The target is a putative ester cyclase from Roseococcus.

Target sequence: MQETQRNMALIRKVYEVGFTAGDIDIMDEVFAENYVCRFPGLPPIIGFAACKAAIGGFLTAFPARYTVEHLLGDGDRVVCRWSAVGSHEGPFTDLTDPSRTYAATHRPVTFSATDIYRFENGKVAEEWNSIDECGLLFQIGALVRPD

Starting minibinder sequence: RRRDDDDDDDERLFAAFLRWLAAIFKNNGMSKDDFKKAADEQLKYAEDNGVSDDVIDSYLELADELLK

Predicted structure:
């Protein structure tokens, strides 16, 4: 119970203090060296260095203000629903087609995710990430509605 | 260790991931040493999860190419 509450507080701090300020170094105190981030239908991103690079690239592409809307904890799991309001200010590379990097469009963006974090020894060891990348691609004009 | 339909899927997915990782490191101005470290961590994951030697060899060749 007390450890779960501490884990929840760490996740809130990551988004509302760290990522909101563009401070990727918050990850050094919250995420483990063996951190794995999983996405639907894709191979996971393995290890702290790769995950930090991926998240750092995303924060550079989409500087935003993050708000934690729902935060739930049970045992070593934290579930976080967050939303963000920002703009497209840096290159964004699509994981599903890495040949495509979208230069800054300066368009406003809103995005959200519901993520699950598994803690181990006081740090995030595993994450299931549900970010709506398709919605971001529509907002920056990289995808167009079919007729 | 054997080549089959899972090997073809593995090769495609790991190659896409490695190309994506290289793009992210390049766009963020991160060093080739940092990319190599991240690629080595992904390789260890592949080995630990029974990915075939042929897929691992393809991964290493692609990683060397992307480091150029």
């Amino acid at each position: 119970m007390q450890e779960t509450q501490r884990n929840m507080a760490l996740i809130r701090k990551v988004y509302e203090v760290g990522f909101t300020a563009g401070d990727i170094d918050i990850m050094d105190e919250v995420f483990a060296e063996n951190y794995v981030c999983r996405f639907p239908g894709l191979p996971p991103i393995i290890g702290f260095a790769a995950c930090k690079a991926a998240i750092g690239g995303f924060l550079t592409a989409f500087p935003a203000r993050y708000t934690v809307e729902h935060l739930l904890g049970d045992g070593d799991r934290v579930v976080c629903r967050w939303s963000a309001v920002g703009s497209h200010e840096g290159p964004f590379t699509d994981l599903t087609d890495p040949s495509r990097t979208y230069a800054a469009t300066h368009r406003p963006v809103t995005f959200s995710a519901t993520d699950i974090y598994r803690f181990e020894n006081g740090k995030v060891a595993e994450e299931w990430n549900s970010i709506d990348e398709c919605g971001l691609l529509f907002q920056i004009g990289a995808l167009v509605r079919p007729d | 260790r054997r080549r089959d339909d899972d090997d073809d899927d593995d090769e495609r997915l790991f190659a896409a991931f490695l190309r994506w990782l290289a793009a992210i490191f390049k766009n963020n101005g991160m060093s080739k040493d940092d990319f190599k470290k991240a690629a080595d961590e992904q390789l260890k994951y592949a080995e630990d999860n029974g990915v075939s030697d042929d897929v691992i060899d393809s991964y290493l060749e692609l990683a060397d190419e992307l480091l150029k």

Every change in binding described here is a computer model's assessment of a predicted structure, so neither structures nor outcomes are measured.

## Positions 27 and 38

What happens when the binder takes N to D at position 27 and A to S at position 38?

The mutant ranks about level with the starting design, which remains the baseline. D27 loses the contact N27 makes with the target's loop residue P91, and S38 only grazes target A50, where alanine packed. Neither original contact seems to contribute much.

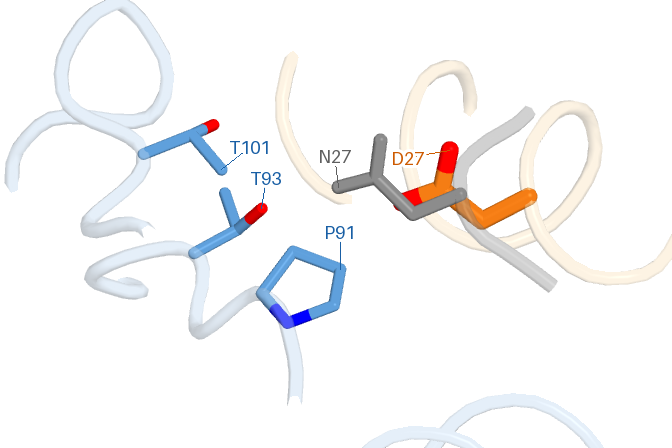
N to D at position 27 near target P91, T93 and T101, with the old side chain gray, the new one orange and target residues blue. Each close-up shows one of several predicted models, with close polar atoms joined by dashes; the discussion ignores those that don't recur across predictions.

## Positions 27 and 28

How do N to Q at position 27 and N to M at position 28 fare?

Predicted affinity increases greatly, and both substitutions enter the baseline. On the binder's first helix, Q27 keeps the contact with target P91. N28 only skims the target's helix, whereas M28 settles against its A53 and G56. Such small residues leave a shallow surface that plausibly suits a long, flexible, nonpolar side chain, though Q27 may share the credit.

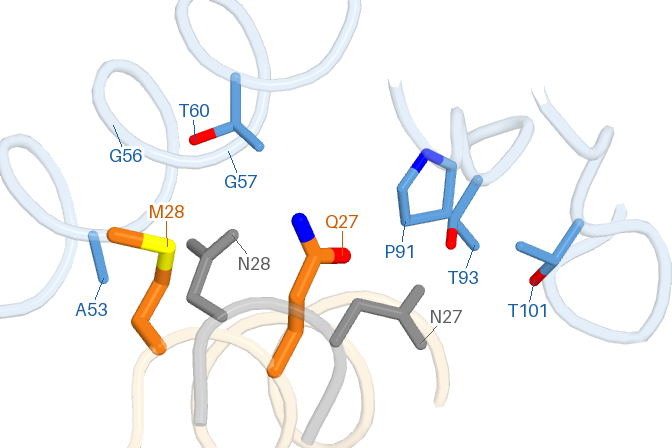
N to Q at position 27 and N to M at position 28, with target A53, G56, G57 and P91.

## Positions 19 and 21

What follows from R to L at position 19 and L to N at position 21?

The mutant ranks far lower and is dropped. In the baseline, binder R19 lies against target P98, and binder L21 brushes target A50. The mutant cannot be placed reliably on the target, so its contacts are unknown. A polar residue at 21 might disturb the binder's hydrophobic packing, but losing R19 could matter too.

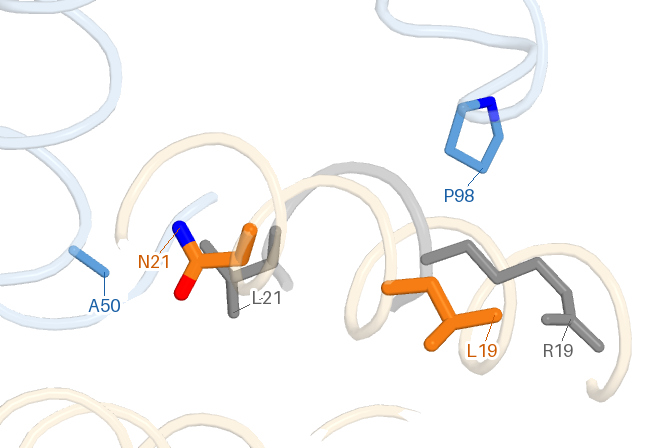
R to L at position 19 and L to N at position 21, with target A50 and P98.

## Positions 16 and 63

What about A to N at position 16 with A to K at position 63?

This is a better predicted binder and becomes the baseline. N16 retains alanine's contact with target P98, and its amide adds a hydrogen bond to the backbone of target T96. Position 63, on the binder's third helix, makes no lasting target contact either way, so the new bond is the likelier explanation.

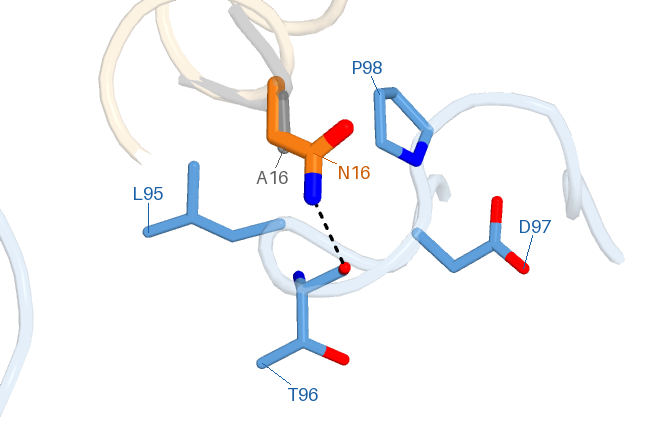
A to N at position 16, beside target L95, T96, D97 and P98.

## Positions 17 and 41

How does the binder respond to F to Y at position 17 and E to P at position 41?

Predicted binding is reduced, so the baseline stands. Y17 still meets target I45 but no longer P43, while P41 keeps glutamate's contact with target I46. Binder F14, F25 and M28 also lose contacts, although A38 reaches target A50. Proline may distort the second helix, or tyrosine's hydroxyl may fit poorly on this nonpolar patch.

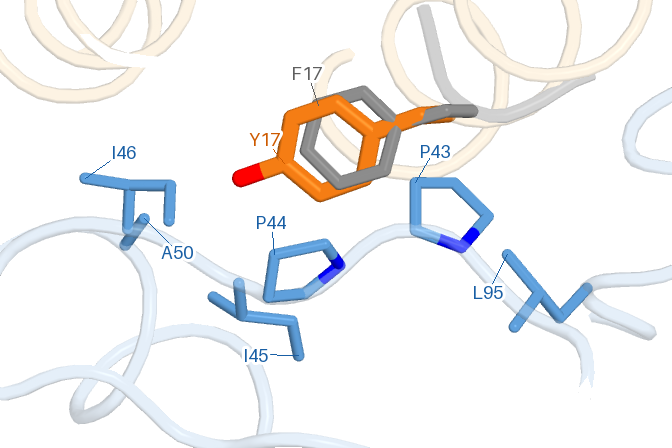
F to Y at position 17, near target P43, P44, I45 and I46.

## Positions 13 and 45

Where do L to F at position 13 and Y to M at position 45 leave the design?

It is a much poorer predicted binder, and neither substitution is kept. F13 touches target P43 as leucine does, but M45 holds only I46, whereas tyrosine covers target P44 as well. Binder F14 and F17 lose target P43 and I45, respectively. The broad tyrosine ring may suit this strand better, or F13 may crowd its neighbors.

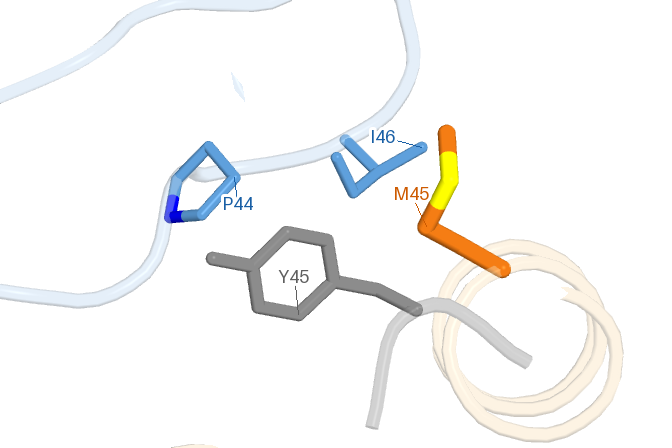
Y to M at position 45, with target P44 and I46.

## Positions 23 and 27

What is the effect of A to I at position 23 and Q to R at position 27?

Predicted affinity hardly moves, and the baseline is retained. A23 only grazes target T93, while the larger I23 rests against T93 and P98. R27 keeps the contact with target P91 and adds a hydrogen bond to T93. Extra contacts alone evidently do not guarantee a higher rank.

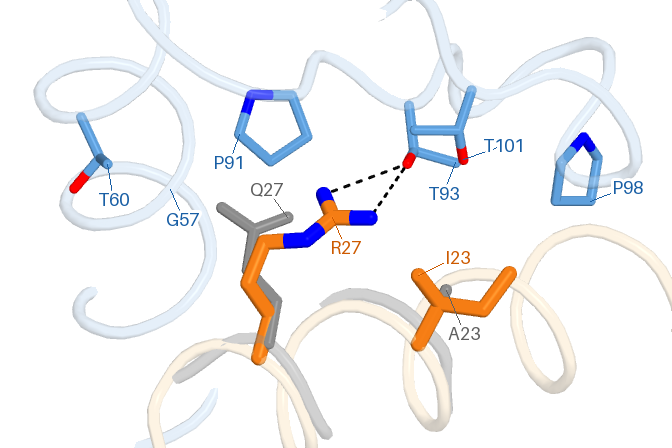
A to I at position 23 and Q to R at position 27, with target P91, T93 and P98.

## Positions 7 and 27

And if Q to R at position 27 comes with D to E at position 7?

The ranking is about the same, so neither is adopted. Binder position 7 has no persistent target contact with either acid. R27 again touches target P91 and hydrogen bonds to T93, a bond that may do little more than replace one with water.

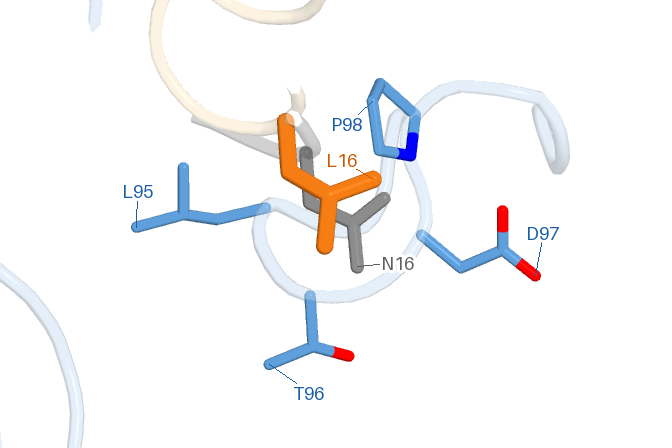
Q to R at position 27, near target P91, T93 and T101.

## Positions 16 and 25

What comes of N to L at position 16 and F to A at position 25?

Predicted affinity decreases, and the mutant is set aside. L16 still touches target P98, but its side chain cannot hydrogen bond to the T96 backbone. A25 falls short of target A50 and A53, which phenylalanine covers. Binder Q42 also loses its bond to the backbone of target P44, and any of these losses could contribute.

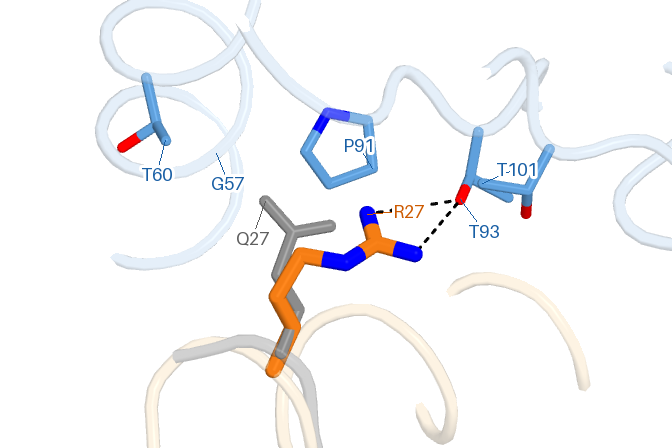
N to L at position 16, beside target T96 and P98.

## Positions 14 and 21

How do F to W at position 14 and L to I at position 21 compare with the baseline?

Predicted binding is essentially unchanged, and the baseline stays. W14 sits against target P43 just as F14 does, and I21 gives up only a faint contact with target A50. Binder L13 gains target L42, and binder Y45 hydrogen bonds to target R38, without evident benefit.

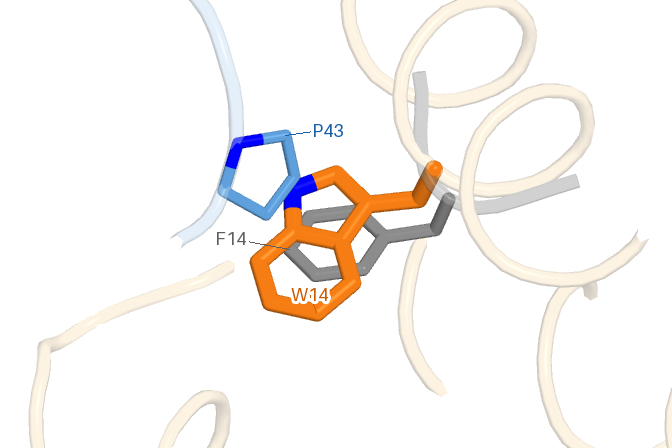
F to W at position 14, with target P43.

## Positions 13, 20 and 42

What do L to K at position 13, W to K at position 20 and Q to M at position 42 do together?

The mutant ranks lower and is not kept. W20 spans target I45, A54, T93, L95 and P98. K20 keeps T93 and L95 and forms a salt bridge with target E133, but lets go of the rest. K13 leaves target P43, and M42 trades a hydrogen bond to the backbone of target P44 for contact with P43. The salt bridge and new packing by binder F17 apparently cannot offset these losses.

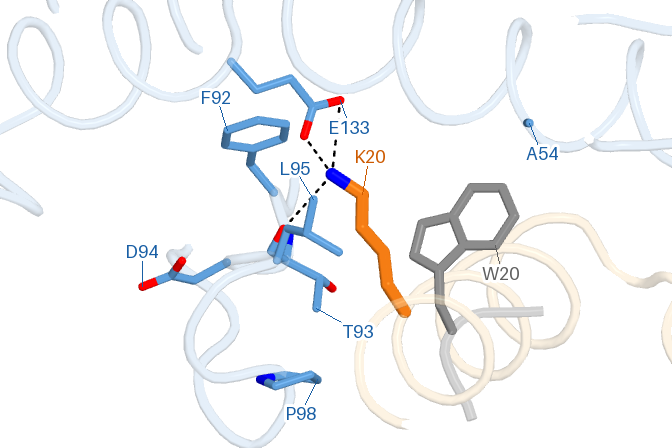
W to K at position 20, with target A54, T93, L95, P98 and E133.

## Positions 20 and 42

How does W to F at position 20 fare alongside Q to N at position 42?

Predicted binding is improved, making this the baseline. F20 fills much the same hydrophobic site, touching target A54, T93, L95 and P98, with L42 replacing I45. The shorter N42 preserves the hydrogen bond to the backbone of target P44. Binder L13 and M30 gain target L42 and A49, respectively, so the smaller side chains may let the binder sit more snugly.

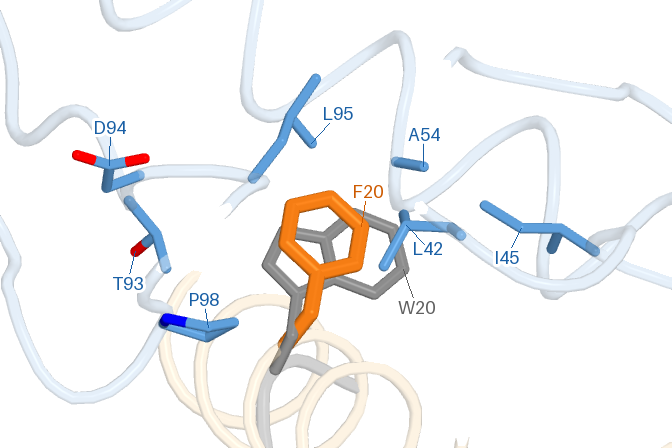
W to F at position 20, among target L42, I45, A54, T93, L95 and P98.

## Positions 14 and 20

What happens with F to L at position 14 and F to W at position 20?

The mutant ranks roughly level, so the baseline keeps both phenylalanines. L14 maintains contact with target P43, and W20 reaches target I45 instead of L42. Either ring seems acceptable at 20, hinting that N42 mattered in the previous gain, though the accompanying L14 clouds that comparison.

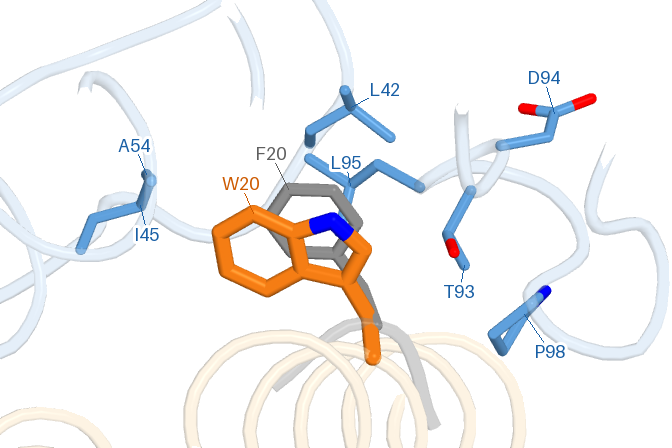
F to W at position 20, among target L42, I45, A54, T93, L95 and P98.

## Positions 5 and 14

What results from D to A at position 5 and F to Y at position 14?

Predicted affinity holds steady, and the baseline carries on. Binder position 5 makes no stable target contact before or after. Y14 meets target P43, as F, W and L all do there, suggesting a tolerant position.

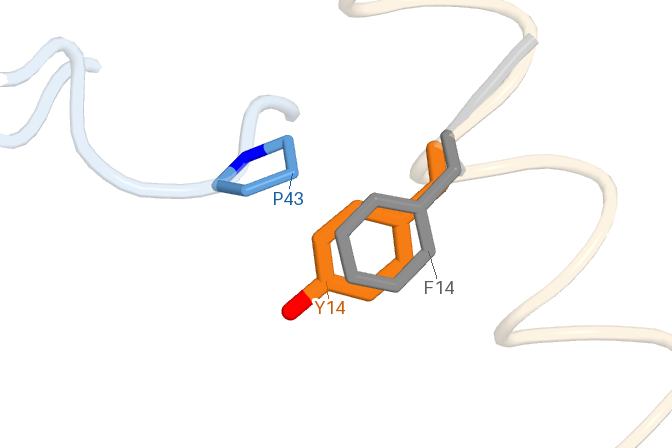
F to Y at position 14, with target P43.

## Positions 14, 17 and 23

What if F to Y at position 14 is joined by F to L at position 17 and A to K at position 23?

The mutant ranks higher, and all three substitutions pass into the baseline. Where A23 only skims target T93, the long K23 lies along target P98 and hydrogen bonds to its backbone and to T101. Y14 stays on target P43, while L17 touches P43 and I45 more lightly than phenylalanine. Binder N42 now bonds to the backbone of target I46. Since Y14 made little difference before, lysine's reach and amino group are a plausible cause, though L17 may also help.

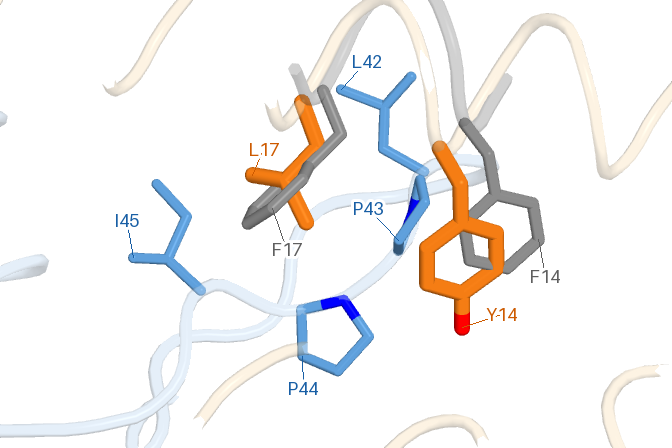
F to Y at position 14 and F to L at position 17, with target L42, P43, P44 and I45.

## Positions 46, 48 and 64

How about A to M at position 46, D to E at position 48 and D to N at position 64?

Predicted binding is about the same, and none is retained. These positions on the binder's second and third helices have no sustained target contact in either form. Binder N42 loses its bond to the backbone of target I46, at no apparent cost.

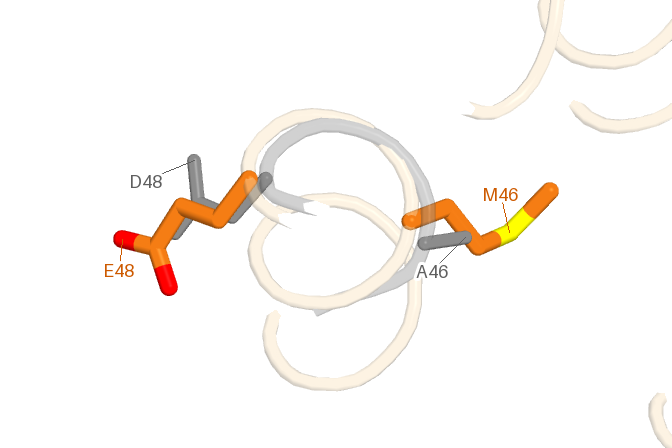
A to M at position 46 and D to E at position 48, with no target residue near enough to show.

## Positions 20 and 42 again

Where do F to S at position 20 and N to L at position 42 lead?

Predicted affinity decreases sharply, and the baseline is kept. S20 hydrogen bonds to the backbone of target D94 and L95, but loses the ring's packing with A54, T93 and P98. L42 neither bonds to target I46 nor rests against it. A small polar residue probably underfills the hydrophobic site, and the missing amide at 42 may add to the cost.

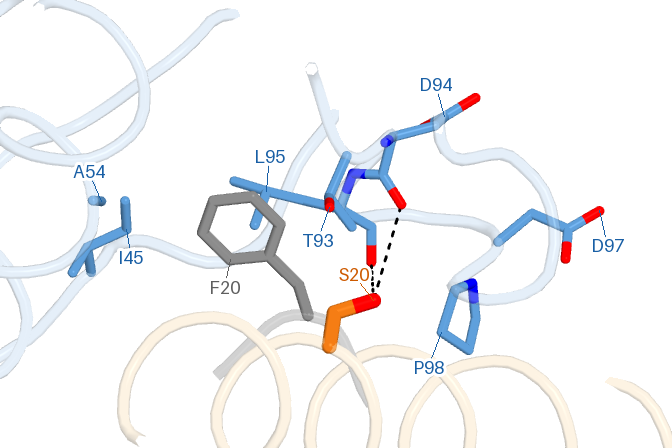
F to S at position 20, with target A54, T93, D94, L95 and P98.

## Positions 21 and 25

What is the outcome of L to W at position 21 and F to W at position 25?

This is a far poorer predicted binder and is discarded. W21 extends leucine's contact with target A50 to I45 and A54, but W25 loses phenylalanine's hold on A50 and A53. Binder I24 comes off target G57, and binder N42 off target I46. The bulky rings may push the surrounding interface out of place.

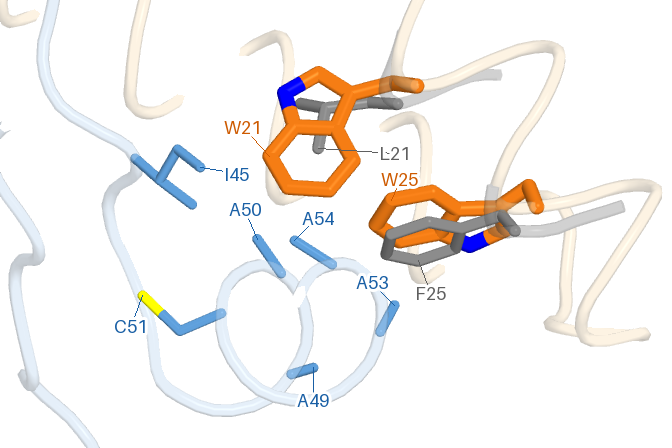
L to W at position 21 and F to W at position 25, with target I45, A50, A53 and A54.

## The best design

The best design is the baseline formed by the substitutions at positions 14, 17 and 23. It ranks far higher than the start, has a confidently predicted interface, and differs by Y14, N16, L17, F20, K23, Q27, M28, N42 and K63.

Final sequence: RRRDDDDDDDERLYANLLRFLAKIFKQMGMSKDDFKKAADENLKYAEDNGVSDDVIDSYLELKDELLK

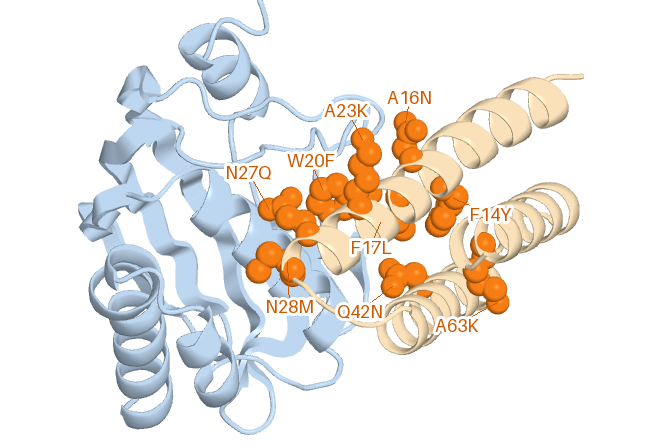
The final complex, with the target pale blue, the binder pale orange and side chains that differ from the start as orange spheres.

## What does this target want from a binder?

The predictions favor a nonpolar face on the binder's first helix, centered on an aromatic residue, F or W, at position 20 between target A54 and the loop bearing T93, L95 and P98. Binder L21, I24, F25 and M28 cover the alanines and glycines of the target's helix. Binder L13 and a tolerant position 14 meet target P43, while binder Y45 spans target P44 and I46.

Around that face, they favor polar side chains that reach the target's backbone: asparagine at 16 for T96, lysine at 23 for P98, and asparagine at 42 for P44 or I46.

Lower-ranking mutants argue against lysine or serine at 20, nonpolar replacements at 16 and 42, asparagine or tryptophan at 21, alanine or tryptophan at 25, proline at 41 and methionine at 45. Each came with other substitutions, so the individual blame is inferred.